User: My target is a DUF2442 domain-containing protein from Pedobacter, and I'm starting from a nanobody.
Target sequence: MGKIEEPWEPFDIQVLIEGKWERLLVIPDREEPKYELFDQQTSVGLVWPEKTAQGKVWCAEGLIAKALVDQAGEQIDQYYLNKPE
Starting nanobody sequence: QVQLVESGGGLVQAGGSLRLSCAASGRGFNLIMMGWFRQAPGKERDIVAAILIDNGITYYADSVKGRFTISRDNAKNTVYLQMNSLKPEDTAVYYCNAIVYDTVINRFVLSWGQGTQVTVSS

Predicted structure:
Amino acid sequence: MGKIEEPWEPFDIQVLIEGKWERLLVIPDREEPKYELFDQQTSVGLVWPEKTAQGKVWCAEGLIAKALVDQAGEQIDQYYLNKPE
Amino acid sequence: QVQLVESGGGLVQAGGSLRLSCAASGRGFNLIMMGWFRQAPGKERDIVAAILIDNGITYYADSVKGRFTISRDNAKNTVYLQMNSLKPEDTAVYYCNAIVYDTVINRFVLSWGQGTQVTVSS
């Protein structure tokens, strides 16, 4: 049996979408550092960080505008930077 | 919690310029984004500009691109909106806003300032 995975708790972020502030739910993947974003019941897409020669960048899968990827990435990073232990 | 204080509004003739400031103060938060919205009488509050505090990436409404510039001074927890080539349709109450991470409740919180009036006369 042996393997223990700590599930990552979902959390909200607040992002600017088409001129309006929207609350999105972030659902972390259990095995990879990937994060599915939901606007209420609708998946917006999947985002994840990658390291490049120029540093960390946030990537996306789905119909996600770059502006949304940038905002989501920053807030996911800040959430984990400030997460209580 | 965060308090946002706007300044710099006023009356100006078309073609003129104004610079708005918004200072964030308080304890127990990290600034994530700041921005400006505006509301003309009888209209909904609309985005003007926003900036990600950490990396300086900016967003502008199409109606203000090339005329307005948002900027930040992270040492003062302050953002500015430089408004050039002002038009009568820019007349509105301008509201500062911020997304912060509240480190006490561990949530992202949207906060608004009280607003400052900008009036552009012809």
Structures and binding effects here are all computed, and no experiment stands behind any of them. Residues are numbered straight along each chain, not by an antibody scheme. By "the parent sequence" I mean the best design so far, which for now is the starting one. Trial 1 is D54S, in CDR2. Would ordering D54S give me a better binder than I have now?

Advisor: No, a worse binder is predicted, so the parent sequence stays as it is. In the parent model, the binder's D54 lies against the target's E74, and both carry negative charge. Serine removes that repulsion, but it is also small and can offer E74 little contact. The model of the variant doesn't settle on a trustworthy placement for S54, so the contacts can't say why the prediction falls. What the trial does suggest is that removing the charge is not enough by itself.

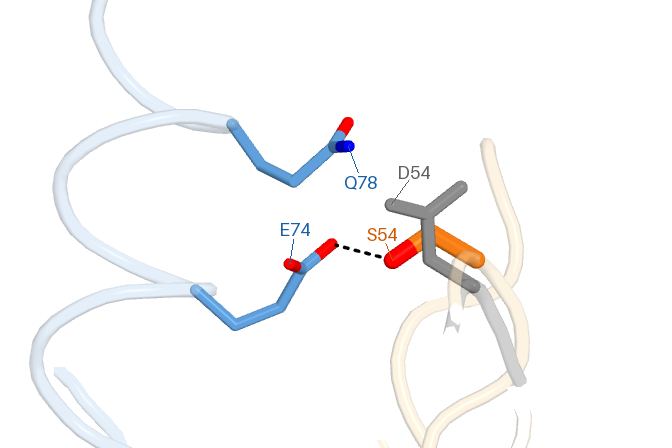
D54S in close-up, with the old side chain in gray, the new one in orange and target residues E74 and Q78 in blue. These views use one predicted model apiece and draw its polar contacts as dashes; some don't hold up in repeat predictions, and the text doesn't count them.

User: Trial 2 moves to CDR3, with the replacement R107L. I would appreciate knowing whether it tends to improve or spoil binding to the target.

Advisor: It is predicted to spoil it, and the parent sequence is unchanged. R107 has no lasting contact with the target in the parent model, and L107 has none either. The replacement swaps a long, positively charged side chain for a shorter, greasy one, which changes the character of the loop without changing a direct contact. The contacts therefore leave this result unexplained. An effect through the loop's own shape is possible, but nothing here shows it.

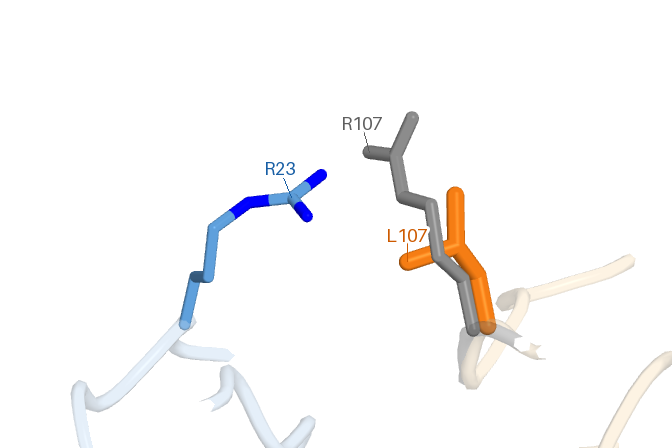
R107L in close-up, with target residue R23.

User: Trial 3 has two replacements together: N30Y in CDR1 and I57K in CDR2. Tag the pair with one of: better, worse, tie.

Advisor: Worse, by prediction, and the parent sequence is kept. In the parent, N30 hydrogen-bonds to the target's N82, while I57 rests on D70. With both replacements the nanobody is modelled in a different pose. There Y30 leans on Q41 of the target, and K57 has only a marginal contact with E36. A lysine near an acidic residue such as D70 might look attractive on paper, but in this model the original site is not kept. Because the two changes were made together, neither can be blamed alone.

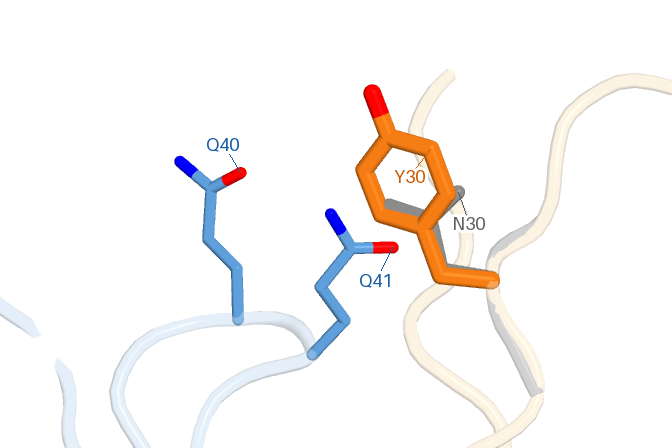
N30Y in close-up, with the old binder laid onto the new pose and target residues Q40 and Q41.

User: Trial 4 also comes as a pair, N30R in CDR1 and N106R in CDR3. Would ordering that double variant give me a better binder than I have now?

Advisor: Yes, a better binder is predicted, and the parent sequence now carries R30 and R106. The parent's N30 made one hydrogen bond, to N82. R30 instead hydrogen-bonds to both the side chain and the backbone of the target's Q78, and it also lies along L81. Arginine is long and can form several hydrogen bonds, which probably suits this polar edge of the target. At 106, asparagine had only slight contact with Y79 and N82, and arginine has only slight contact with Y79. The visible gains are thus at position 30, though the trial doesn't separate the two replacements.

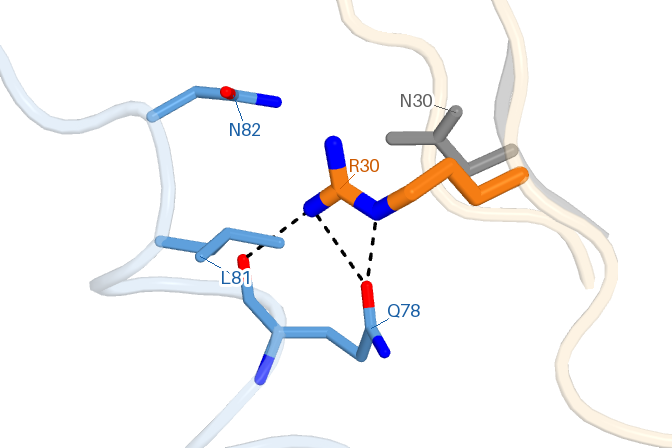
N30R in close-up, with target residues Q78, L81 and N82.

User: Trial 5 is F108Y, in CDR3. Does it tend to improve or spoil binding?

Advisor: It is predicted to spoil it, and by a large margin, so F108 stays in the parent sequence. F108 touches four target residues at once: I13, Q75, Q78 and Y79. Tyrosine has nearly the same shape but adds a hydroxyl group. One plausible reading is that this crowded, partly greasy spot has no good place for the extra polar group. The variant's own pose isn't reliable enough to show what Y108 would do, so that remains an inference.

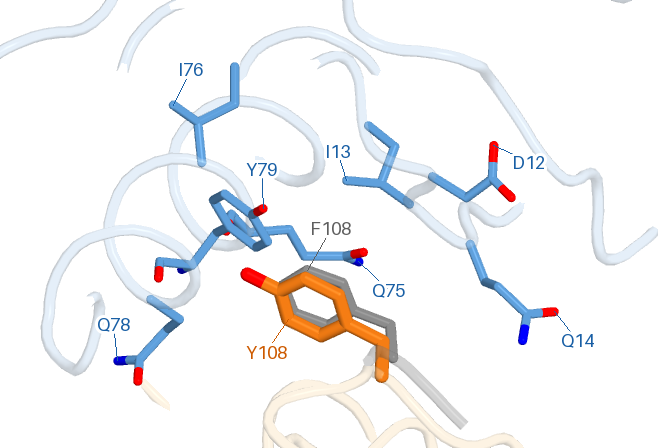
F108Y in close-up, with the variant laid onto the earlier design's pose and target residues D12, I13, Q14, Q75, I76, Q78 and Y79.

User: Trial 6 returns to CDR2 with D54L. Tag that variant: better, worse or tie?

Advisor: Better, according to the prediction, and L54 joins the parent sequence. D54 held a negative charge close to the target's E74. L54 still lies against E74, now without the repulsion. Serine also removed the charge in trial 1 and did not help, so side-chain size probably matters too: leucine is large enough to keep a surface in contact with the target.

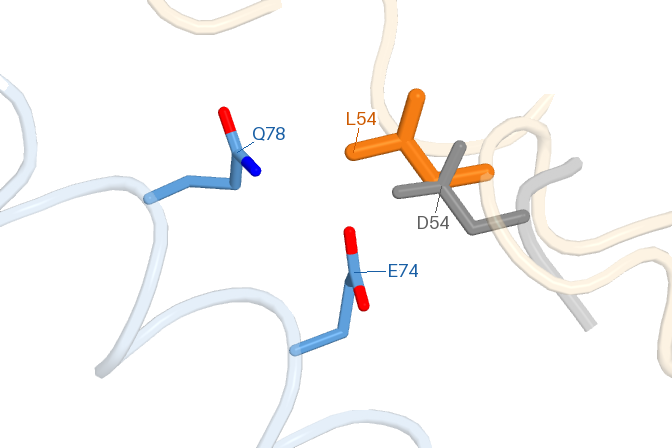
D54L in close-up, with target residues E74 and Q78.

User: Trial 7 is Y59P, at the far end of CDR2. Would ordering it give me a better binder?

Advisor: No, a much worse binder is predicted, and the parent sequence keeps Y59. This tyrosine rests on the target's A67, a small helix residue. Proline gives up the large aromatic ring and also makes the backbone more rigid, either of which could disturb the neighboring contacts. The model finds no dependable position for P59, so it can't tell these possibilities apart.

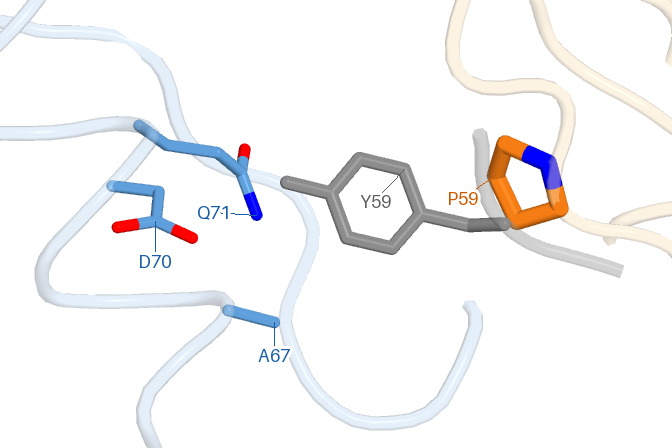
Y59P in close-up, with target residues A67, D70 and Q71.

User: Trial 8 changes position 54 again, this time L54R. I'd like to know whether that replacement tends to improve or spoil binding.

Advisor: It is predicted to improve it, and R54 replaces L54 in the parent sequence. Leucine offered E74 only a greasy surface. Arginine keeps that contact and adds a salt bridge, its positive charge pairing with the glutamate's negative one. Nearby, M33 now reaches the target's L16, and L52 touches E74. Charge pairing is the likeliest reason for the gain, and it fits the series so far: the like-charged aspartate does less well here than leucine, and leucine less well than arginine.

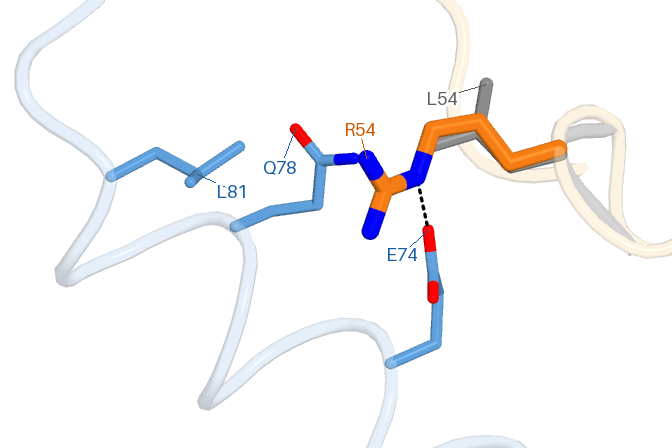
L54R in close-up, with target residues E74, Q78 and L81.

User: Trial 9 combines Y59L in CDR2 with L110T in CDR3. Tag the pair: better, worse or tie?

Advisor: Worse, as predicted, so both original residues remain in the parent sequence. In the current parent model Y59 has no lasting contact, and L59 gains only faint ones with L16, A67 and Q71. L110 covers the target's W21, whereas T110 has just a slight contact with Q14. Some new bonds do appear elsewhere: R54 forms a salt bridge with D77, and N97 a hydrogen bond with W21. They don't make up the difference. Losing leucine's greasy cover over a tryptophan is a reasonable suspect, but the paired change can't confirm it.

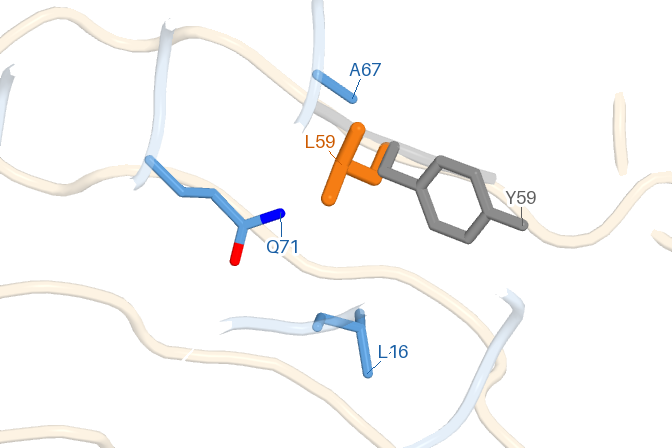
Y59L in close-up, with target residues L16, A67 and Q71.

User: Trial 10 is R54Y. Would ordering this one give me a better binder than the parent?

Advisor: No, a worse binder is predicted, and R54 stays. Tyrosine is not short of contacts: it touches E74 and Q78, and the backbone of residue 54 hydrogen-bonds to E74. What it lacks is a positive charge, so the salt bridge with E74 is gone. M33 also loses its contact with L16. The lost charge pairing is the simplest explanation, and it agrees with the gain seen when arginine came in.

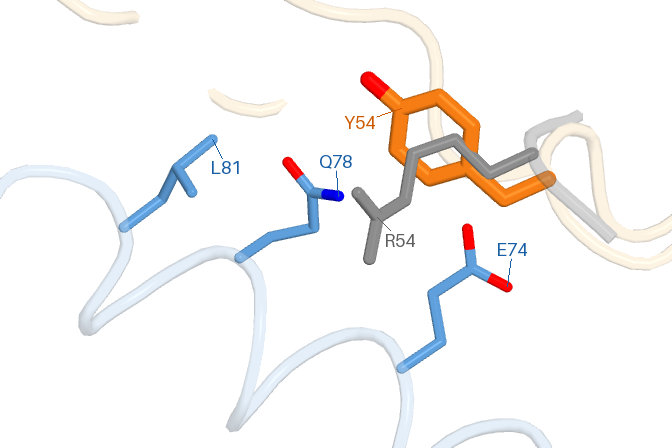
R54Y in close-up, with target residues E74, Q78 and L81.

User: Trial 11 is R30K, in CDR1. Does it tend to improve or spoil binding?

Advisor: It seems to do neither; the prediction is about level, and the parent sequence keeps R30. R30 hydrogen-bonds to the side chain and backbone of the target's Q78. K30 gives up both bonds and merely lies against Q78, while Y101 picks up a contact with the same residue. Both side chains are long and positively charged, and that shared character may be why the exchange costs so little.

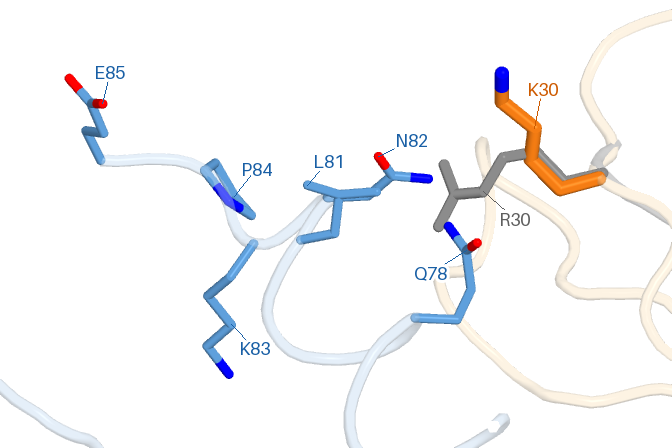
R30K in close-up, with target residues Q78, L81, N82, K83, P84 and E85.

User: Trial 12 is R106H, in CDR3. Better, worse or tie?

Advisor: Tie, by prediction, so R106 is retained. The arginine has only glancing contacts with K3, I4 and Y79 of the target, and the histidine has one, with Y79. Since neither side chain is firmly engaged, it is unsurprising that the choice between them matters little.

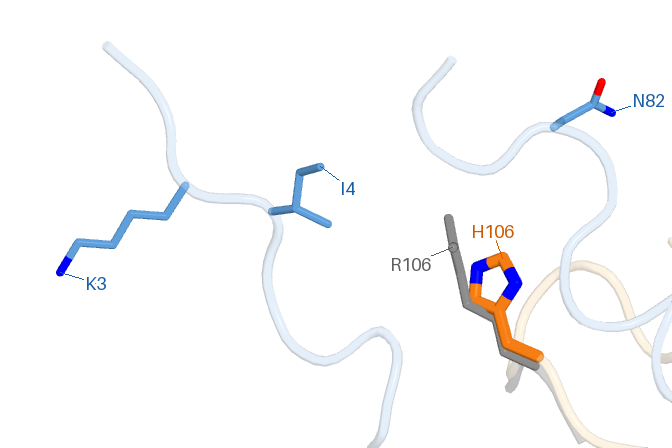
R106H in close-up, with target residues K3, I4 and N82.

User: Trial 13 tests position 110 by itself, with L110V. Would ordering it give me a better binder?

Advisor: No, a worse binder is predicted, and L110 stays in the parent sequence. The contact picture would suggest otherwise: V110 still covers W21 and adds Q14, and N97 gains a hydrogen bond to W21. So the listed contacts don't explain the drop. Valine is shorter than leucine and may fill the space beside the tryptophan less well, but that is only a guess.

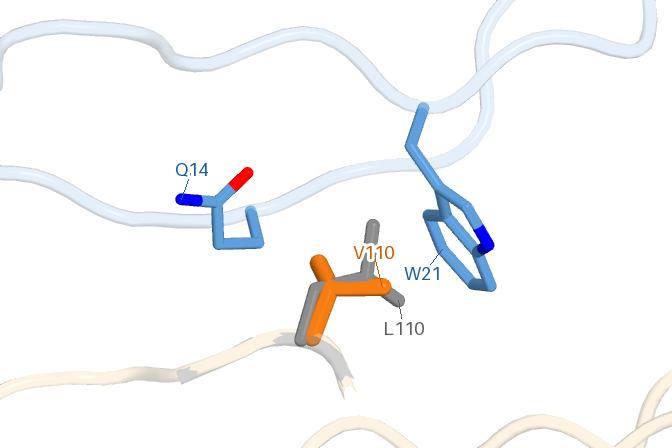
L110V in close-up, with target residues Q14 and W21.

User: Trial 14 is L52F, in CDR2. Does it tend to improve or spoil binding to the target?

Advisor: It is predicted to spoil it badly, and the parent sequence keeps L52. F52 touches the same three target residues as L52 did: D70, Q71 and E74. The losses are around it, where M33 no longer reaches L16 and I57 no longer rests on D70. A bulky ring may be pushing its neighbors out of place, which would make this a question of size more than of greasiness.

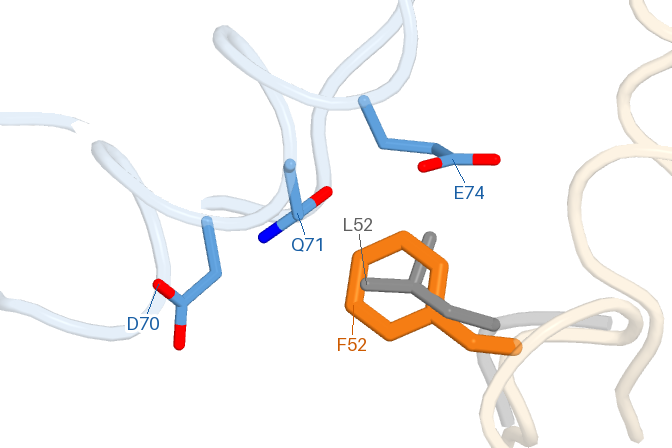
L52F in close-up, with target residues D70, Q71 and E74.

User: Trial 15 is L110Y. How would you tag it: better, worse or tie?

Advisor: Worse, and by a wide predicted margin; L110 remains. Y110 touches Q14 but loses the leucine's contact with W21. N97 does gain a hydrogen bond to W21, without rescuing the prediction. Tyrosine is larger and more polar than leucine, and probably fits poorly here. Taken with the valine result, this suggests the position is sensitive to side-chain size in both directions.

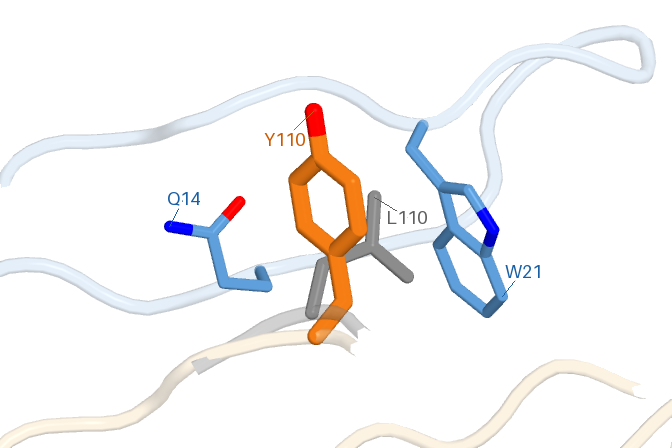
L110Y in close-up, with target residues Q14 and W21.

User: Trial 16 is I99L, in CDR3. Would ordering that give me a better binder than I have now?

Advisor: Yes, a better binder is predicted, and L99 enters the parent sequence. I99 already lay against Q14 and W21; L99 keeps both and reaches Q75 too. Around it, N97 hydrogen-bonds to W21, the backbone of F108 hydrogen-bonds to Q14, and L110 also touches Q14. In exchange, I32 loses Q75 and W112 loses W21. Isoleucine and leucine are equally greasy and differ only in branching, so a better fit of shape is the likely reason.

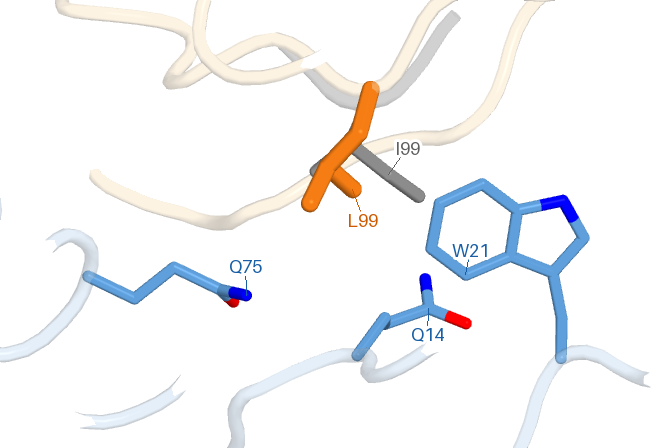
I99L in close-up, with target residues Q14, W21 and Q75.

User: Trial 17 is T103S, also in CDR3. Does it tend to improve or spoil binding?

Advisor: Seems to do neither, by prediction, and T103 stays. Neither the threonine nor the serine has a lasting contact with the target. The two are chemically alike, differing by one methyl group, so a level result is easy to accept.

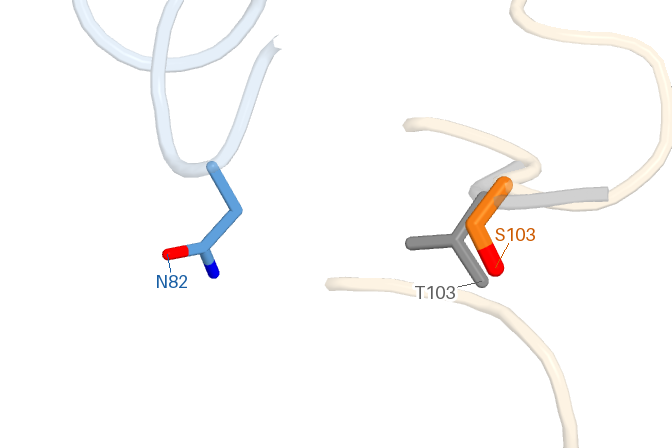
T103S in close-up, with target residue N82.

User: Which design is the best overall, then, and how does it differ from the start?

Advisor: It is the parent sequence as it stands after trial 16, with four replacements relative to the start: N30R, D54R, I99L and N106R. It is predicted to bind far better than the starting design, and its modelled interface is a confident one, though whether it binds in reality is unknown.
Final sequence: QVQLVESGGGLVQAGGSLRLSCAASGRGFRLIMMGWFRQAPGKERDIVAAILIRNGITYYADSVKGRFTISRDNAKNTVYLQMNSLKPEDTAVYYCNALVYDTVIRRFVLSWGQGTQVTVSS

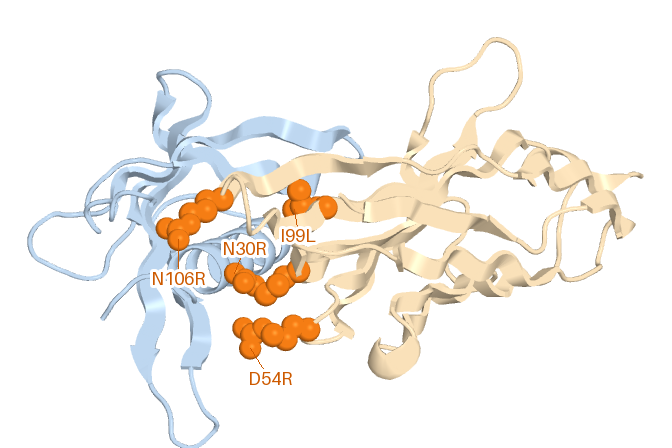
The whole final complex, with the target in pale blue, the binder in pale orange and the side chains that differ from the start as orange spheres.

User: So what does this target want from a binder?

Advisor: The predictions favor a greasy center with positive charge at its acidic edge. At the center is the target's W21, with L16 and Q14 nearby. The binder's M33, F37, N97, L99 and L110 gather around W21. Leucine is favored at 99 over isoleucine, and at 110 over valine and, by more, tyrosine. Threonine at 110 also did worse, but only alongside Y59L.

F108 reaches I13, Q75, Q78 and Y79, and phenylalanine is strongly favored there over tyrosine. In CDR2, L52 should stay a leucine, since phenylalanine is predicted to be much worse. Y59 should not become proline, while leucine there is unresolved because it was tried only in a pair.

The acidic edge is E74 and D77, and the final model has R54 forming salt bridges with both. Position 54 favors a long, positively charged side chain; leucine is second best, and aspartate, serine and tyrosine are poorer choices. Position 30, facing Q78, appears to suit arginine or lysine about equally, though arginine's advantage over asparagine was seen only together with N106R. Position 106 looks tolerant of arginine or histidine, and in the final model R106 is near the target's positively charged K83, so it isn't clearly contributing.

Things to avoid, then, are negative charge beside E74, extra bulk at 52, and added polarity at 108. R107 also deserves caution: replacing it with leucine lowered the prediction although it has no lasting contact with the target, so a residue that seems idle isn't always free to change.